# Nanobody substitutions at the surface of ribosomal protein uL13

A tyrosine on a strand of bacterial large ribosomal subunit protein uL13 joins hydrophobic side chains from nearby helices to form the patch this nanobody faces. The structures and outcomes described here are unverified predictions from a model, not measurements.

Target: MKTFTATPETVTRDWFVVDADGKTLGRIATEIALRLRGKHKPEYTPHVDTGDYIIVINAEKVTVTGNKAQGKTYYSHSGFPGGIKQISFEKLQAHKPEMIIEKAVKGMLPKGPLGRAMFRKLKVYAGAEHNHAAQQPQVLDI

Starting nanobody: EVQLVESGGGVVQPGGSLRLSCVASRIDVRMSMMAWYRQTPGNQRDWLATIIGRDLTFYADSVKGRFTVSRDNAKNTVYLQMNSLRPEDTALYYCRDDYRGYWGQGTLVTVSS

That tyrosine is target Y75, which the binder meets through CDR2 residues L56 and F58. Numbering is sequential along each chain, with no antibody scheme. Each variant is compared with the parent sequence, the best design so far.

## I to L at position 52

Given I to L at position 52, the variant is expected to bind far more weakly than the parent sequence. Binder I52, in CDR2, rests against target L25 and A104, while the leucine variant has no reliable placement. Both residues are hydrophobic, so branching probably matters. I52 stays.

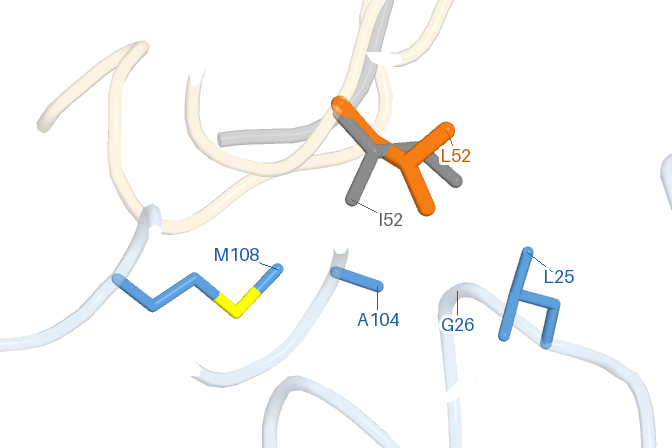
I to L at position 52 near target L25 and A104, with the old side chain gray, the new one orange and target residues blue. Here and below, any dashes link polar atoms that lie close in one sampled model; a bond that most other predictions lack is treated as absent in the text.

## S to N at position 32, G to K at position 53

The predicted effect on target engagement is a large reduction. Binder S32 (CDR1) grazes target T30 and M108, and binder G53 (CDR2) grazes target G107 and M108. The variant cannot be placed confidently. Lysine may crowd the target helix, but neither substitution is isolated. Both are dropped.

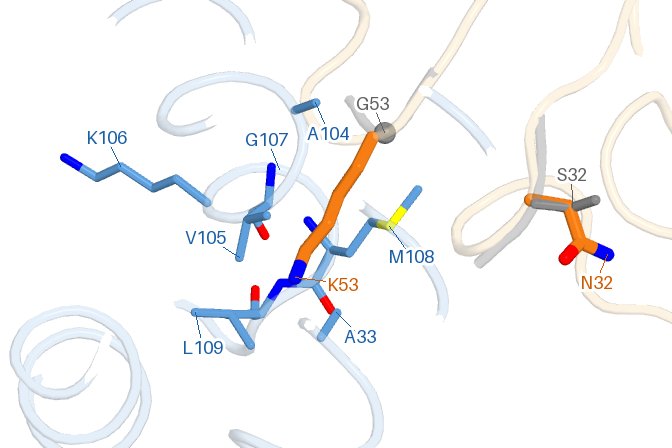
S to N at position 32 and G to K at position 53, laid onto the parent pose near target G107 and M108.

## I to V at position 52, Y to R at position 99

This variant is modelled as a weaker binder than its parent. Valine shortens the side chain facing target L25 and A104. In CDR3, arginine replaces a tyrosine that lies against target R27 and T30 and hydrogen bonds to E31. No dependable pose emerges to apportion the loss, and neither is kept.

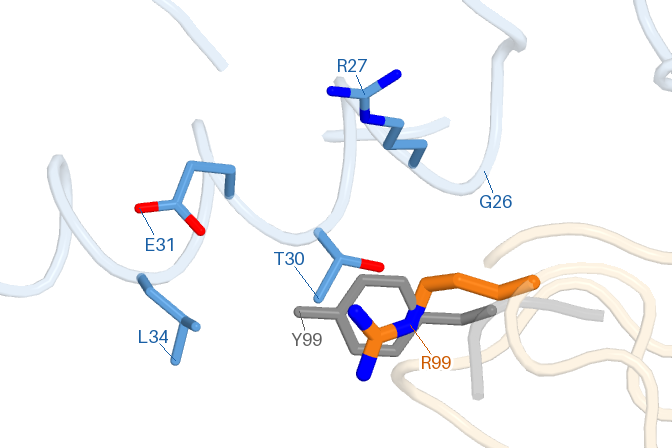
Y to R at position 99 near target R27, T30 and E31.

## L to V at position 56

With valine at position 56, the variant is expected to surpass the parent sequence in binding. Like leucine, it contacts target Y75, K103 and A104. Binder R54 gains target G107, binder I52 trades A104 for G26, and binder Y99 loses packing against E31. The shorter side chain may let CDR2 settle differently. V56 carries forward.

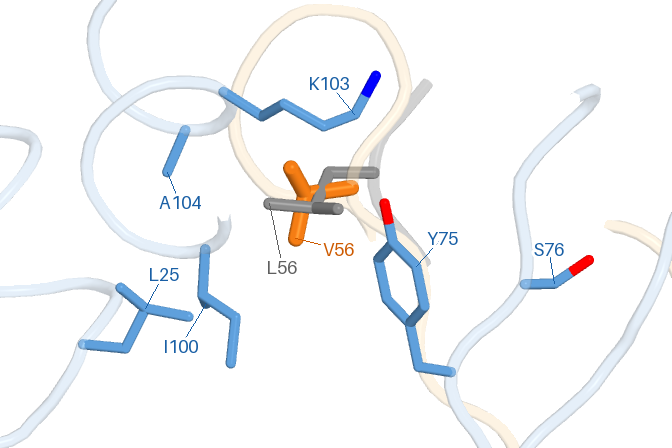
L to V at position 56 near target Y75, K103 and A104.

## D to Y at position 55

Predicted engagement improves with this CDR2 substitution. Aspartate only brushes target S76, whereas tyrosine lies against target K106 and G107. Binder R54 also gains hydrogen bonds to the target backbone at K106 and L109. The ring plausibly covers the helix end and steadies its neighbor. Y55 is kept.

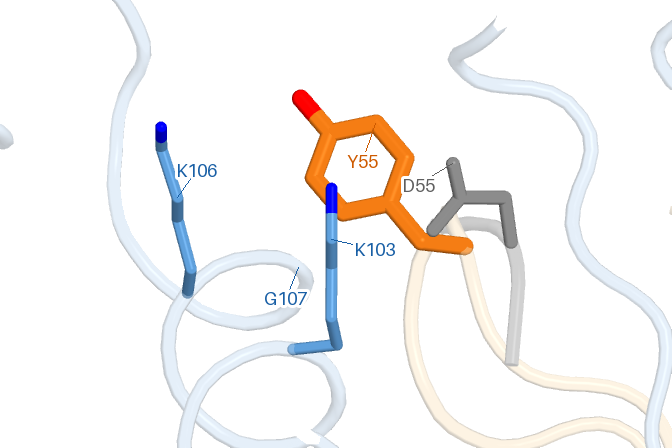
D to Y at position 55 near target K106 and G107.

## Y to N at position 55, Y to G at position 99

This variant is computed to be much the weaker binder, and its placement is uncertain. It removes the ring on target K106 and G107 along with the one on target R27 and T30. Either loss could be responsible, and both tyrosines remain in the parent sequence.

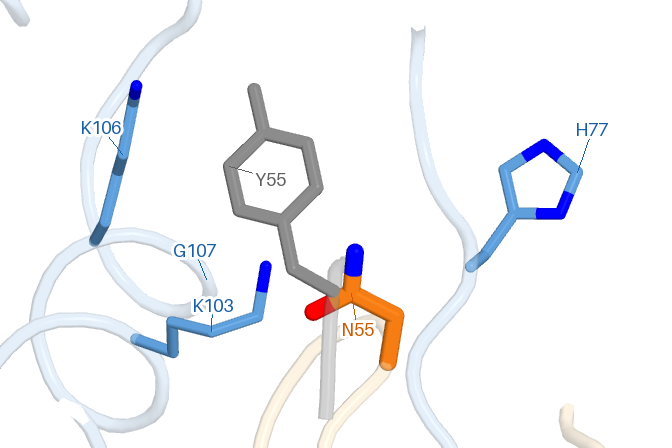
Y to N at position 55 near target K106 and G107.

## Y to H at position 59

Histidine here is expected to roughly equal the parent sequence in binding. This CDR2 position keeps its backbone hydrogen bond with target Y74 but loses contact with target S76. The backbone pairing likely matters more than the choice of ring. Y59 stays.

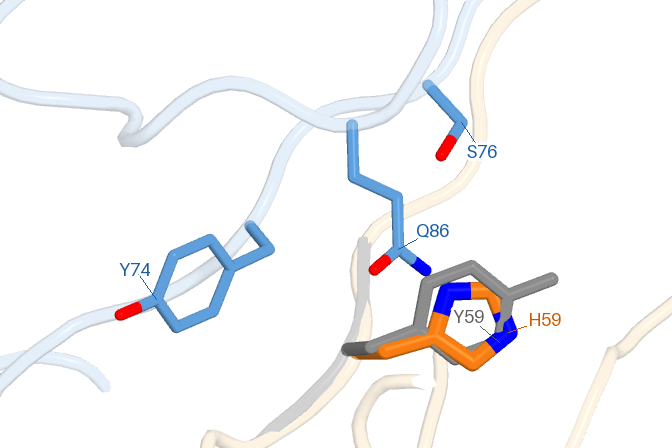
Y to H at position 59 near target Y74 and S76.

## R to Y at position 30, M to Q at position 33

These CDR1 substitutions together improve predicted engagement. Binder R30 by now only skims target G107 and M108, and tyrosine sits just as lightly, also reaching R37. Binder Q33 keeps methionine's contact with target G26 and adds hydrogen bonds to its backbone and to T65. Binder M31 gains a hydrogen bond to target T30. The glutamine amide may suit this polar spot, though its contribution is not isolated. Both carry forward.

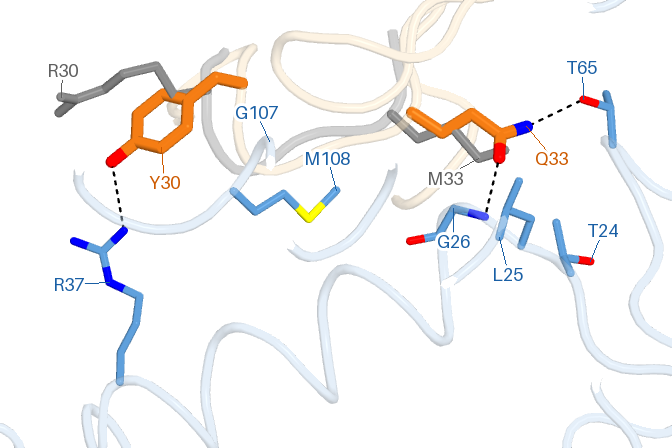
R to Y at position 30 and M to Q at position 33 near target G26, R37, T65 and M108.

## D to N at position 98

The variant is modelled as a far weaker binder. In CDR3, aspartate grazes target T65, while asparagine grazes target S78. Binder Q33 loses its hydrogen bond to target G26, and binder Y59 leaves target S76. The pose seems to shift, but these light contacts do not explain why. D98 stays.

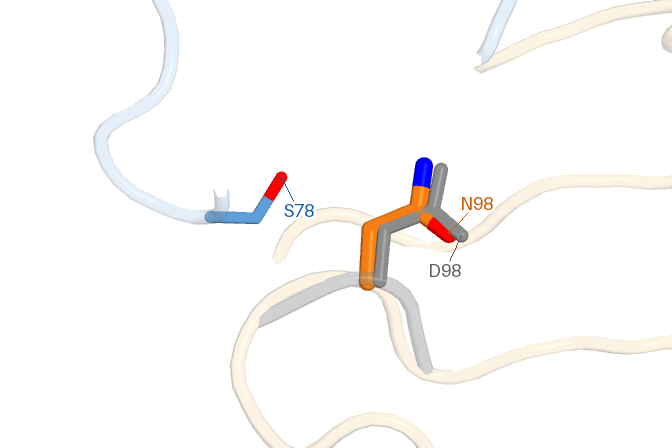
D to N at position 98, with the parent binder laid onto the new pose near target S78.

## Y to F at position 30, F to H at position 58

Given this pair, the variant is expected to fall far short of its parent in binding. Binder F30 gains contact with target G107 and M108. However, binder F58 nestles among target L25, V64, T73, Y75, F89 and I100, whereas histidine only skirts V64 and F89. Binder T57 also loses its backbone pairing with target S76. A smaller, polar ring in this hydrophobic pocket is the likelier cause, though it is not tested alone. Both are discarded.

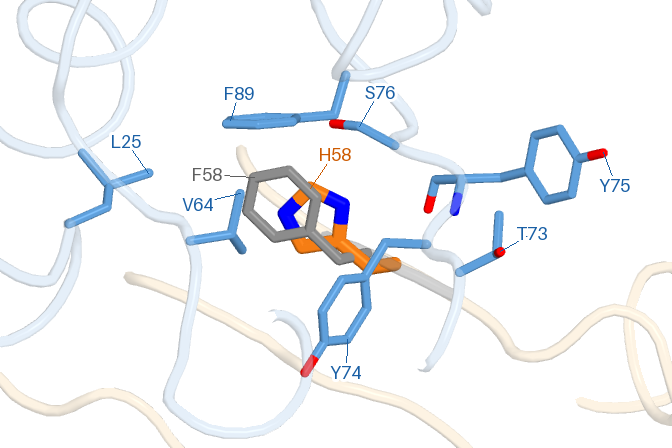
F to H at position 58 near target L25, V64, Y75 and F89.

## G to T at position 53

Predicted engagement drops sharply. Threonine presses on target A104, G107 and M108, where glycine makes little contact. Meanwhile binder R54 loses its hydrogen bonds to the target backbone at G107 and L109. The added side chain appears to prop the loop away from the helix. G53 stays.

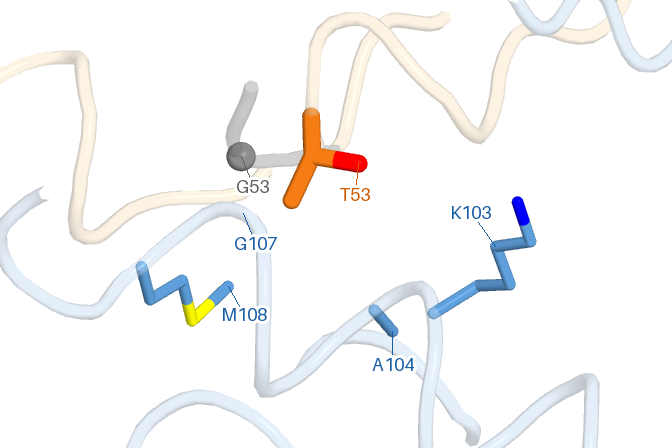
G to T at position 53 near target A104, G107 and M108.

## S to T at position 32, Y to N at position 99

This variant is predicted to be a stronger binder than its parent. Binder T32 remains at the margin of target T30 and M108. Binder N99 gives up tyrosine's hydrogen bond to target E31 but bonds to T30 and the backbone of G26 and R27. A compact amide may suit the start of this helix, although the gain belongs to the pair. Both carry forward.

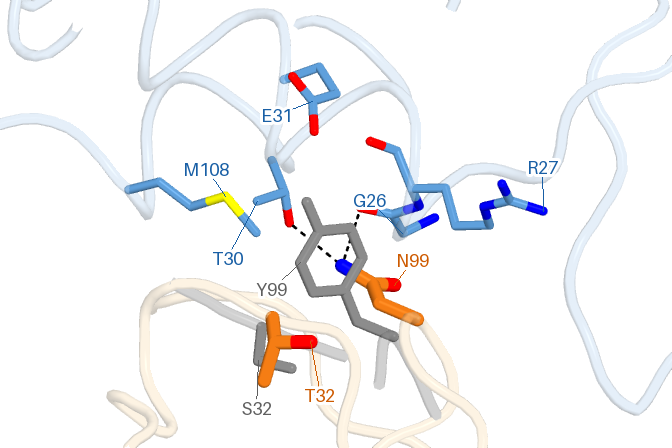
S to T at position 32 and Y to N at position 99 near target G26, R27, T30 and M108.

## G to Y at position 53

With tyrosine here, expected binding falls well below that of the parent sequence. No trustworthy pose results, probably because the ring cannot fit where glycine approaches target G107 and M108. It is not kept.

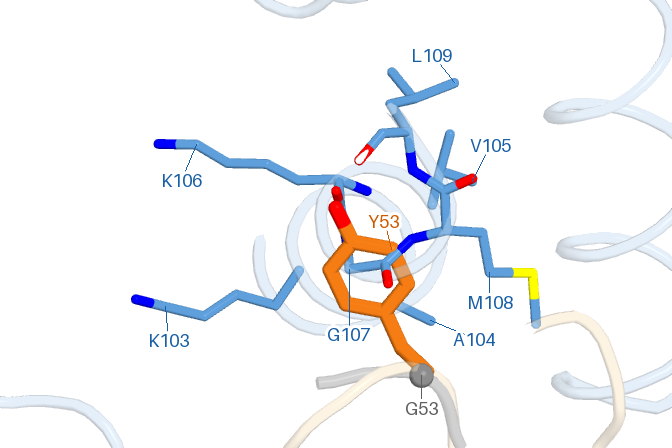
G to Y at position 53, laid onto the parent pose near target A104, G107 and M108.

## G to D at position 53

Modelled engagement is greatly reduced, and the complex is unresolved. Aspartate would bring both bulk and charge close to target G107 and M108. Since uncharged residues also fare poorly, lack of room is the simpler inference. G53 remains.

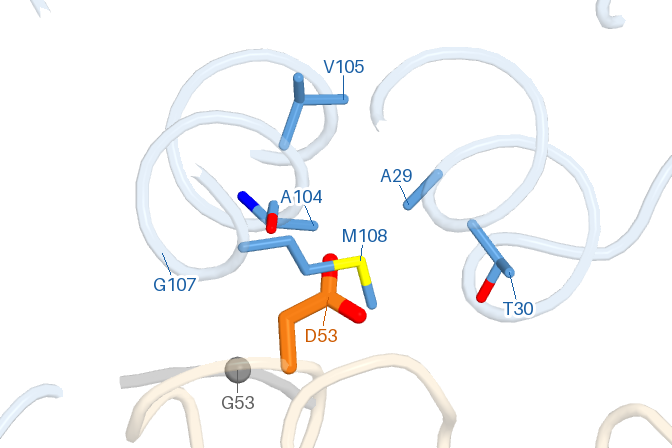
G to D at position 53, laid onto the parent pose near target G107 and M108.

## G to S at position 53, V to W at position 56

The variant is computed to be a much weaker binder. Serine meets target A104 and G107. Tryptophan loses valine's contact with target Y75 but reaches S76, F89, L92 and I100. Binder R54 loses hydrogen bonds to target K106 and G107, so the extra bulk may displace the loop. Either substitution could contribute, and neither is kept.

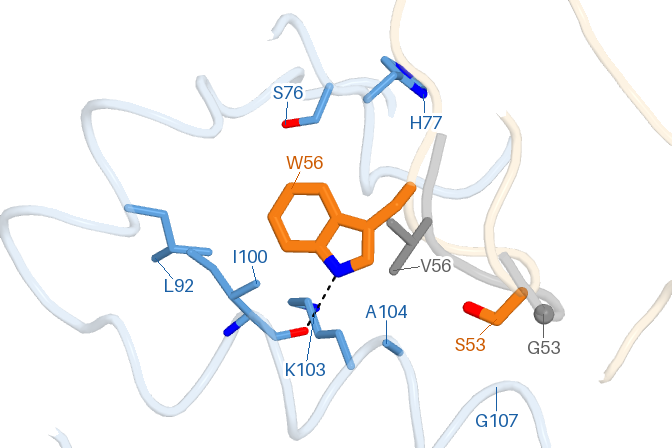
G to S at position 53 and V to W at position 56 near target I100, A104 and G107.

## What uL13 wants from a binder

The best design carries Y30, T32, Q33, Y55, V56 and N99. It has a confidently modelled interface and is predicted to bind far better than the starting nanobody.

Final nanobody: EVQLVESGGGVVQPGGSLRLSCVASRIDVYMTQMAWYRQTPGNQRDWLATIIGRYVTFYADSVKGRFTVSRDNAKNTVYLQMNSLRPEDTALYYCRDDNRGYWGQGTLVTVSS

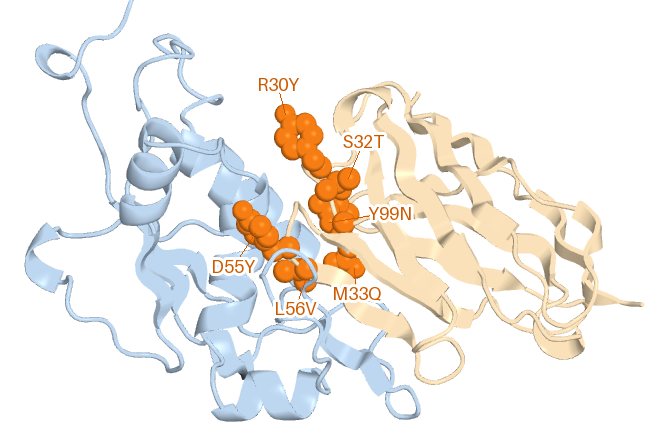
The final complex, with the target pale blue, the binder pale orange and side chains that differ from the start as orange spheres.

The predictions favor an interface carried by binder CDR2: F58 in the hydrophobic pocket, isoleucine at 52, compact valine at 56 and tyrosine at 55 over the helix end. Glycine at 53 seems to let R54 reach the target backbone from K106 to L109. Binder positions 57 and 59 pair with the target strand through their backbones, and 59 accepts tyrosine or histidine.

Near target G26, the predictions favor amides at binder positions 33 and 99, though each arrives with a second substitution. They disfavor leucine at 52, asparagine in place of D98, every side chain tried at 53 and, less certainly, a polar ring at 58 or a bulky one at 56.